# Mutations at the interface of a nanobody with peptidyl-tRNA hydrolase

A glutamate on a helix of the target, a eukaryotic peptidyl-tRNA hydrolase, presented its negative charge to the CDR3 loop of a 123-residue nanobody. Nearby, a target strand offered backbone hydrogen bonds and hydrophobic side chains.

Target sequence: MQENTIVQYILINKEILDKKWPLGSIIAQACHACIAVIAENIDDQIVKEYISAEKINNMHKIILKVDDSNELKKLSSVLDKESLKYKIWIEYPENVLSAVAIKPYYKDTVKDYFKKYQLLRKL

Starting nanobody: EVQLVESGGGLVQPGGSLTLSCAASGFTVSLAPTAWYRQAPGKKRELVAGIKIFGNTKYMDSVKGRFTISRDNAKNSVYLQMNSLRAEDTAVYYCATNLGGTSSLDNPFFPLWGQGTLVTVSS

All structures and binding outcomes were computed rather than measured. Numbering runs sequentially along each chain, without an antibody scheme, and residues belong to the nanobody unless assigned to the target.

In the starting model, Asn98 and Ser103 hydrogen-bonded to that glutamate, target Glu40, and Phe109 rested against it. Gly100 and Thr102 paired with the backbone of target Ile90 and Ile88, respectively. Leu31 in CDR1 and Lys52 and Phe54 in CDR2 extended the interface. Each step mutated the running best, initially this design.

## CDR3 along the target strand

The predicted binding outcome for p.Ser103Leu, compared with the starting design, was a loss. Serine had hydrogen-bonded to target Glu40, whereas the leucine variant could not be placed reliably. Removing a hydroxyl beside a carboxylate was a plausible cause.

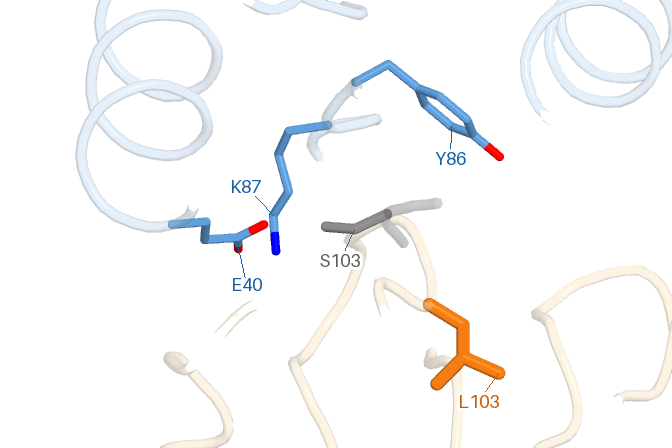
The p.Ser103Leu variant laid onto the earlier pose, with the old side chain gray, the new one orange and target Glu40, Tyr86 and Lys87 blue. In every panel, a dashed line is a polar contact in that particular model; the text counts only contacts that most of the models share.

The p.Gly101Trp variant was set against the running best, and its modelled binding was inferior. Glycine had only grazed target Lys87, Ile88 and Ile90, and with tryptophan the docking became uncertain. The loop may have needed glycine's small size or backbone freedom.

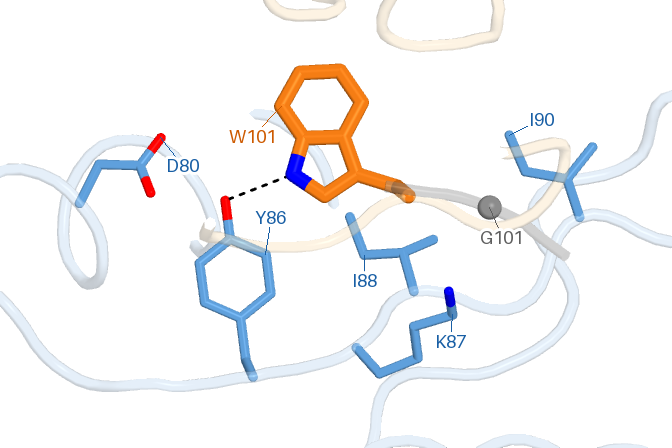
Mutation p.Gly101Trp with target Lys87, Ile88 and Ile90.

The computed effect of p.Thr102Ile on binding was negative. Threonine had lain against target Ile88 and paired with its backbone, but the variant gave no dependable arrangement. Isoleucine keeps threonine's branching, so the lost hydroxyl or added bulk was the likelier explanation.

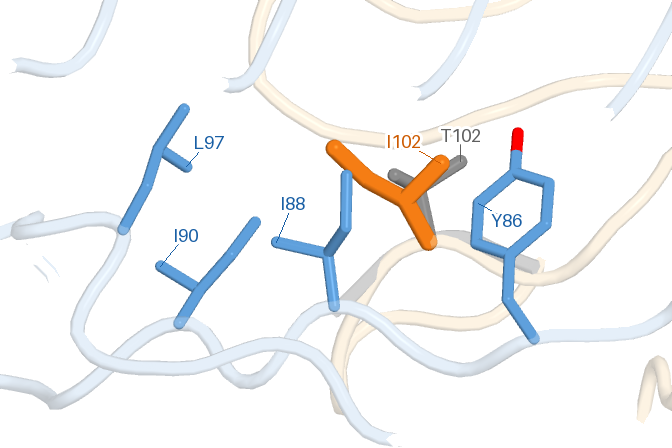
Mutation p.Thr102Ile with target Tyr86, Ile88, Ile90 and Leu97.

## CDR2 and the middle of CDR3

The modelled complex suggested that p.Lys52Gln/p.Leu99Trp/p.Ser104Tyr tightened binding, and this variant became the running best. Gln52 stayed against target Asp80 but gave up lysine's salt bridge to it and hydrogen bond to target Tyr86. Trp99 made a backbone hydrogen bond to target Tyr92, which leucine had scarcely reached, while Tyr104 lay against target Lys85 as serine had.

Neighboring contacts shifted too: Thr102 left target Ile88 and replaced Ser103 as a hydrogen-bond partner of target Glu40. Because the mutations came together, the gain could not be assigned to any one of them.

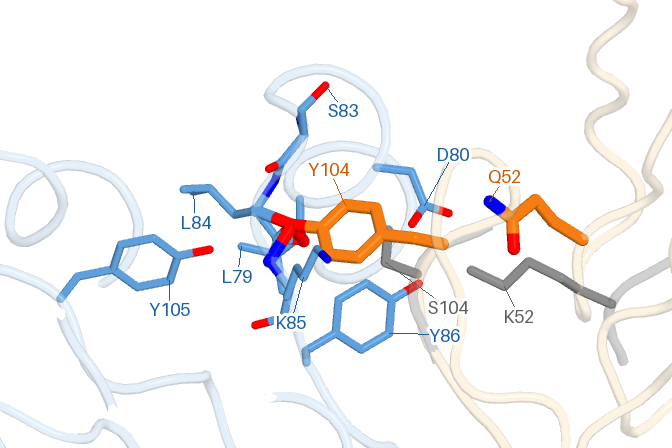
Mutations p.Lys52Gln/p.Ser104Tyr with target Asp80, Leu84, Lys85 and Tyr86.

For p.Thr102Ser, the predicted outcome against the new running best was a large loss. Threonine had been bonded to target Glu40, and the serine variant had no trustworthy placement. Since serine retains the hydroxyl, threonine's methyl group may have helped to hold the loop's shape in this background.

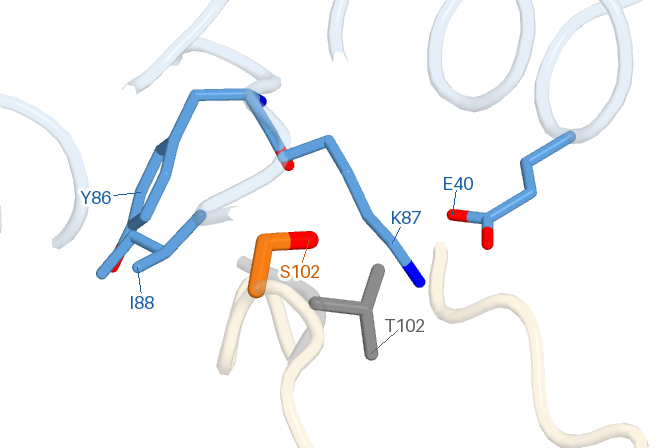
The p.Thr102Ser variant laid onto the earlier pose, with target Glu40, Tyr86, Lys87 and Ile88.

Set against the running best, p.Gly101Asp was far inferior in computed binding. The glycine backbone had by then formed a hydrogen bond to target Lys87, but the aspartate variant was not docked with any certainty. The nearby positive charge did not rescue an acidic side chain, again suggesting a constraint on space or backbone shape.

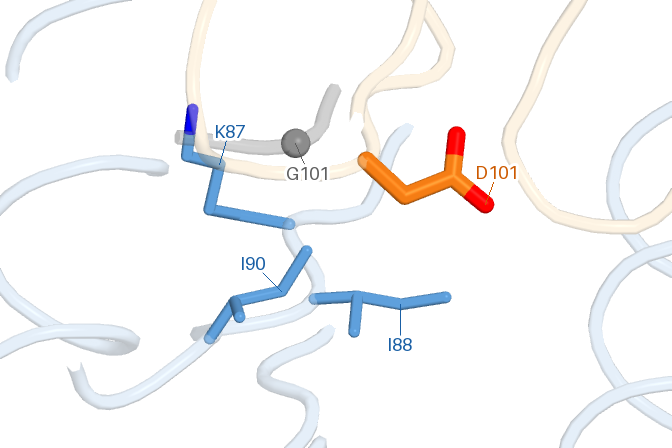
Mutation p.Gly101Asp with target Lys87, Ile88 and Ile90.

## CDR1

The predicted effect of p.Pro33Tyr on binding was strongly positive, and the mutation was carried forward. Neither proline nor tyrosine made a persistent contact with the target. Trp99, however, gained a backbone hydrogen bond to target Lys87, a hydrogen bond to the backbone of target Ile90, and packing against that isoleucine. The benefit therefore appeared indirect: removing proline's constraint or adding an aromatic ring may have helped to seat CDR3 on the strand.

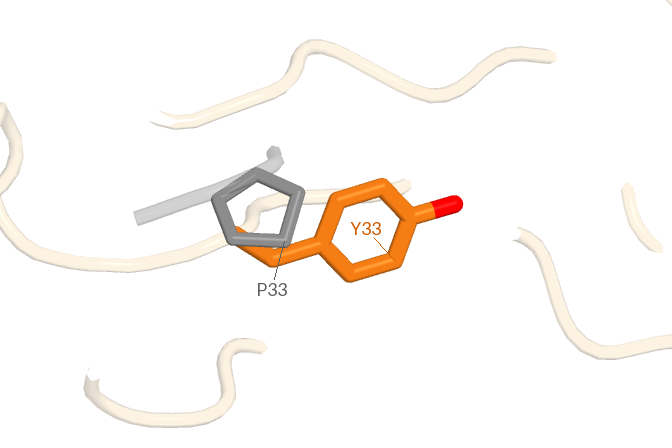
Mutation p.Pro33Tyr, with no target residue close enough to be drawn.

## Contacts around target Tyr86 and Lys87

Modelling suggested that p.Gln52Met/p.Trp99Phe/p.Ser103Val greatly loosened binding. In the running best, Gln52 had hydrogen-bonded to target Asp80 and Tyr86, Trp99 to the backbone of target Ile90, and Ser103 to the backbone of target Tyr86. The variant yielded no credible complex. Each replacement removed a side-chain hydrogen-bond donor, a possible cause, although their separate effects were unresolved.

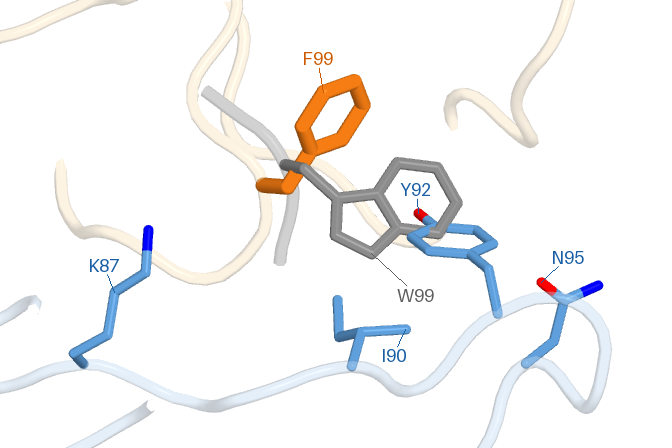
Mutation p.Trp99Phe with target Lys87, Ile90, Tyr92 and Asn95.

When p.Thr102Ser was tried with Tyr33 present, the predicted outcome was essentially a tie, and threonine was kept. Threonine's hydrogen bond, now to target Lys87, gave way to one from serine to target Glu40. Only position 33 distinguished this step from the earlier serine test, so Tyr33 may have steadied the loop enough to make the methyl group dispensable.

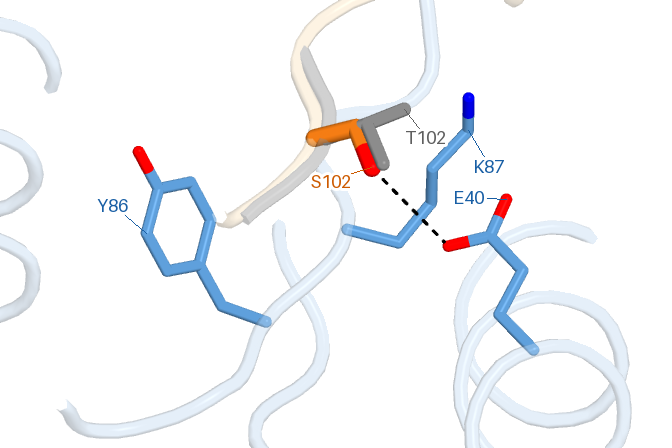
Mutation p.Thr102Ser with target Glu40, Tyr86 and Lys87.

The p.Thr102Glu variant was compared with the running best, and its expected binding was far inferior. In place of the hydrogen bond to target Lys87, it put a negative charge near target Glu40. Ser103 also lost its backbone pairing with target Tyr86, suggesting that repulsion had disturbed the adjoining loop.

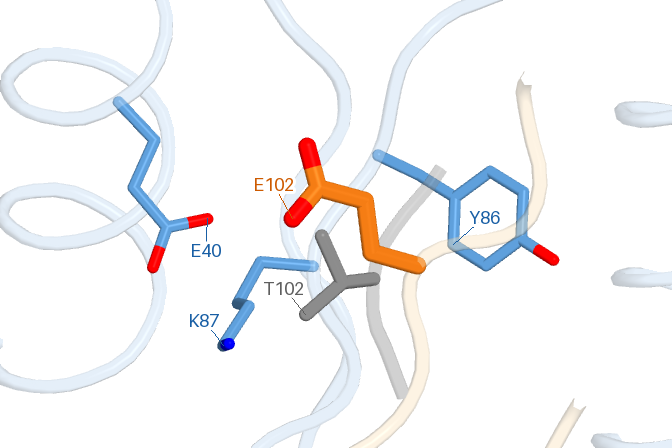
Mutation p.Thr102Glu with target Glu40, Tyr86 and Lys87.

The computed effect of p.Gly100Leu on binding was strongly negative. Glycine had made only glancing contact with target Lys87, Ile88 and Ile90, and the leucine variant's position was left unresolved. As at position 101, sparse contact apparently did not mean that a large side chain could be accommodated.

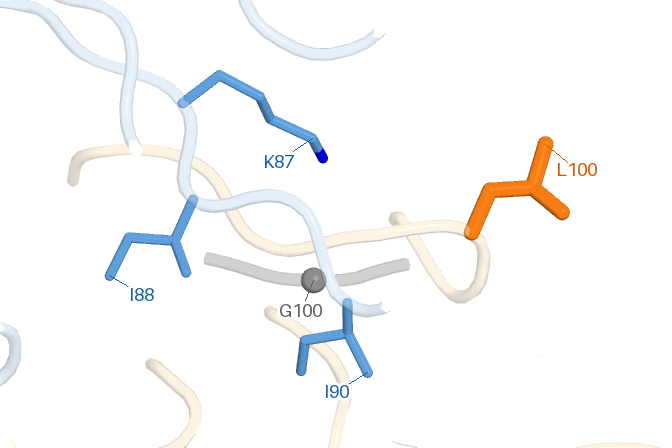
The p.Gly100Leu variant laid onto the earlier pose, with target Lys87, Ile88 and Ile90.

## CDR3 between the target helix and strand

The modelled complex indicated that p.Asn107Ser tightened binding, and the variant became the running best. Asparagine had brushed target Glu40 and Asp43, while serine brushed only Glu40. A smaller polar residue may have suited this acidic rim, but the contacts did not explain the gain.

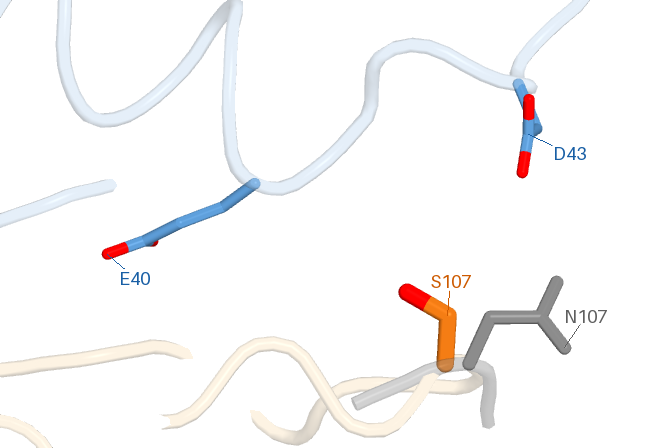
Mutation p.Asn107Ser with target Glu40 and Asp43.

Relative to that design, the predicted outcome for p.Ser103Phe was a large loss. Serine had nestled against target Lys85 and Tyr86, bonding to the Tyr86 backbone through both its own backbone and its hydroxyl. Phenylalanine hardly met that tyrosine. Trp99 also lost its hydrogen bond and packing with target Ile90, and Gly101 lost its backbone pairing with target Ile88. The bulky ring seemed to have pried CDR3 away from the strand.

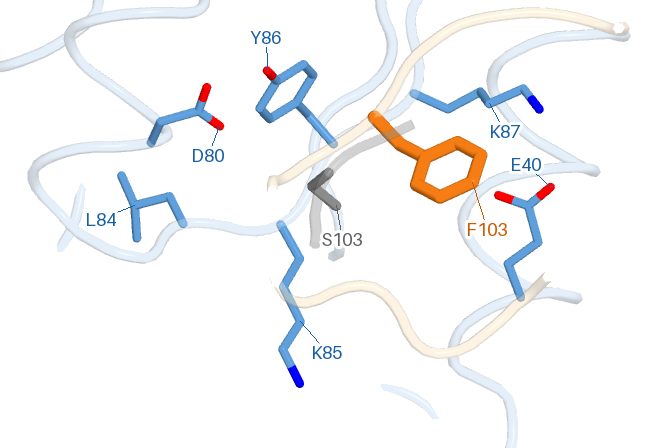
Mutation p.Ser103Phe with target Glu40, Lys85, Tyr86 and Lys87.

Against the running best, the modelled binding of p.Asn98Glu was inferior. Asparagine had hydrogen-bonded to both target Glu40 and target Lys87. Glutamate formed a salt bridge with the lysine but brought like charge close to Glu40, and Gln52 lost its hydrogen bond to target Asp80. A neutral amide, able to donate and accept, probably suited these opposite charges better.

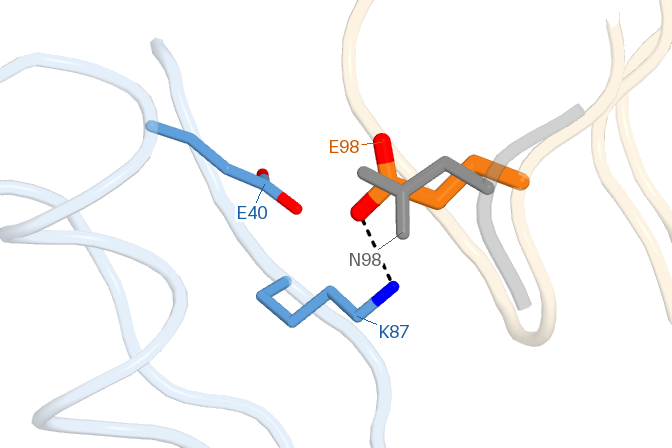
Mutation p.Asn98Glu with target Glu40 and Lys87.

The predicted effect of p.Asn98Arg/p.Asp106Gln/p.Phe109His on binding was negative. Arg98 formed a salt bridge with target Glu40 but lacked asparagine's bond to target Lys87. Gln106 gave up aspartate's salt bridge to target Lys85, and His109 lost phenylalanine's packing against target Ala39 and Glu40. Thr102 switched from target Lys87 to Glu40, and the Ser103 hydroxyl released the backbone of target Tyr86. The new ion pair apparently did not offset these losses, though no single mutation could be blamed.

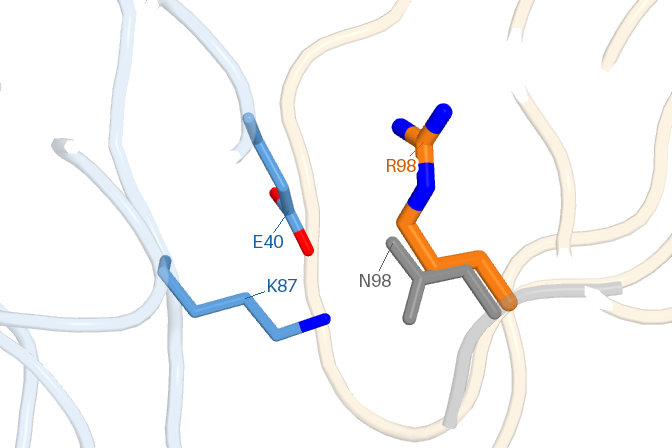
Mutation p.Asn98Arg with target Glu40 and Lys87.

The model suggested that p.Gly101Met/p.Asp106Trp/p.Phe109Lys greatly loosened binding. Gly101 had paired with the backbone of target Ile88, Asp106 had formed its salt bridge with target Lys85, and Phe109 had covered target Ala39 and Glu40. No reliable geometry emerged for the variant. The result agreed with earlier replacements of Gly101, but any of these mutations could have contributed.

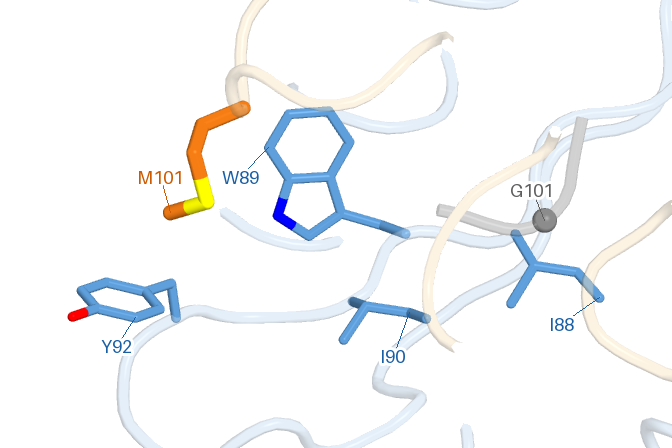
Mutation p.Gly101Met, its variant laid onto the earlier pose, with target Ile88, Trp89, Ile90 and Tyr92.

## The whole interface

The best design overall carried p.Pro33Tyr/p.Lys52Gln/p.Leu99Trp/p.Ser104Tyr/p.Asn107Ser. Its predicted binding was far better than that of the starting nanobody, and its interface was modelled with moderate confidence.

Final nanobody: EVQLVESGGGLVQPGGSLTLSCAASGFTVSLAYTAWYRQAPGKKRELVAGIQIFGNTKYMDSVKGRFTISRDNAKNSVYLQMNSLRAEDTAVYYCATNWGGTSYLDSPFFPLWGQGTLVTVSS

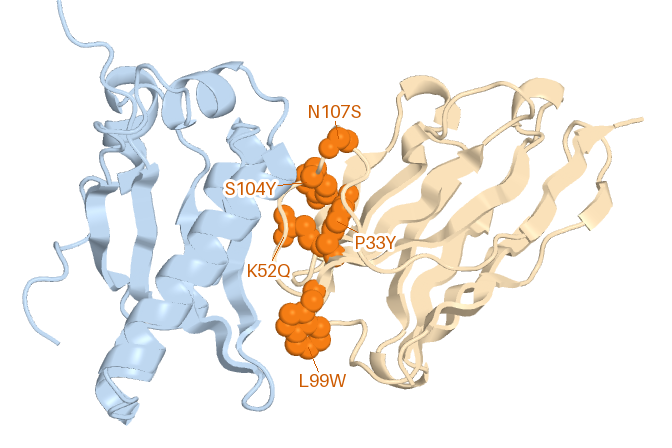
The final complex, with the target pale blue, the nanobody pale orange and the side chains that differ from the start as orange spheres.

The predictions favored a CDR3 that followed the target closely from Lys85 to Ile90, with hydrogen bonds to its backbone. That arrangement used tryptophan at 99 against target Ile90 and Tyr92, glycines at 100 and 101, and serine at 103. Position 102 suited a small hydroxyl-bearing residue, with threonine more dependable than serine. The target's charges were best met by neutral Asn98 between target Glu40 and Lys87, with acidic Asp106 at target Lys85 and aromatic Phe109 on the helix, although the latter two were changed only in combinations.

Around this core, polar Gln52 bonded to target Asp80 and the Tyr104 backbone to target Lys85. Leu31 and Phe54, never varied, supplied hydrophobic packing near target Ile90 and Ile88, respectively. Tyr33 and Ser107 were favored despite little or no direct contact. The predictions argued against replacing either glycine, putting hydrophobic bulk at 102 or 103, or placing a negative charge at 98 or 102 beside target Glu40.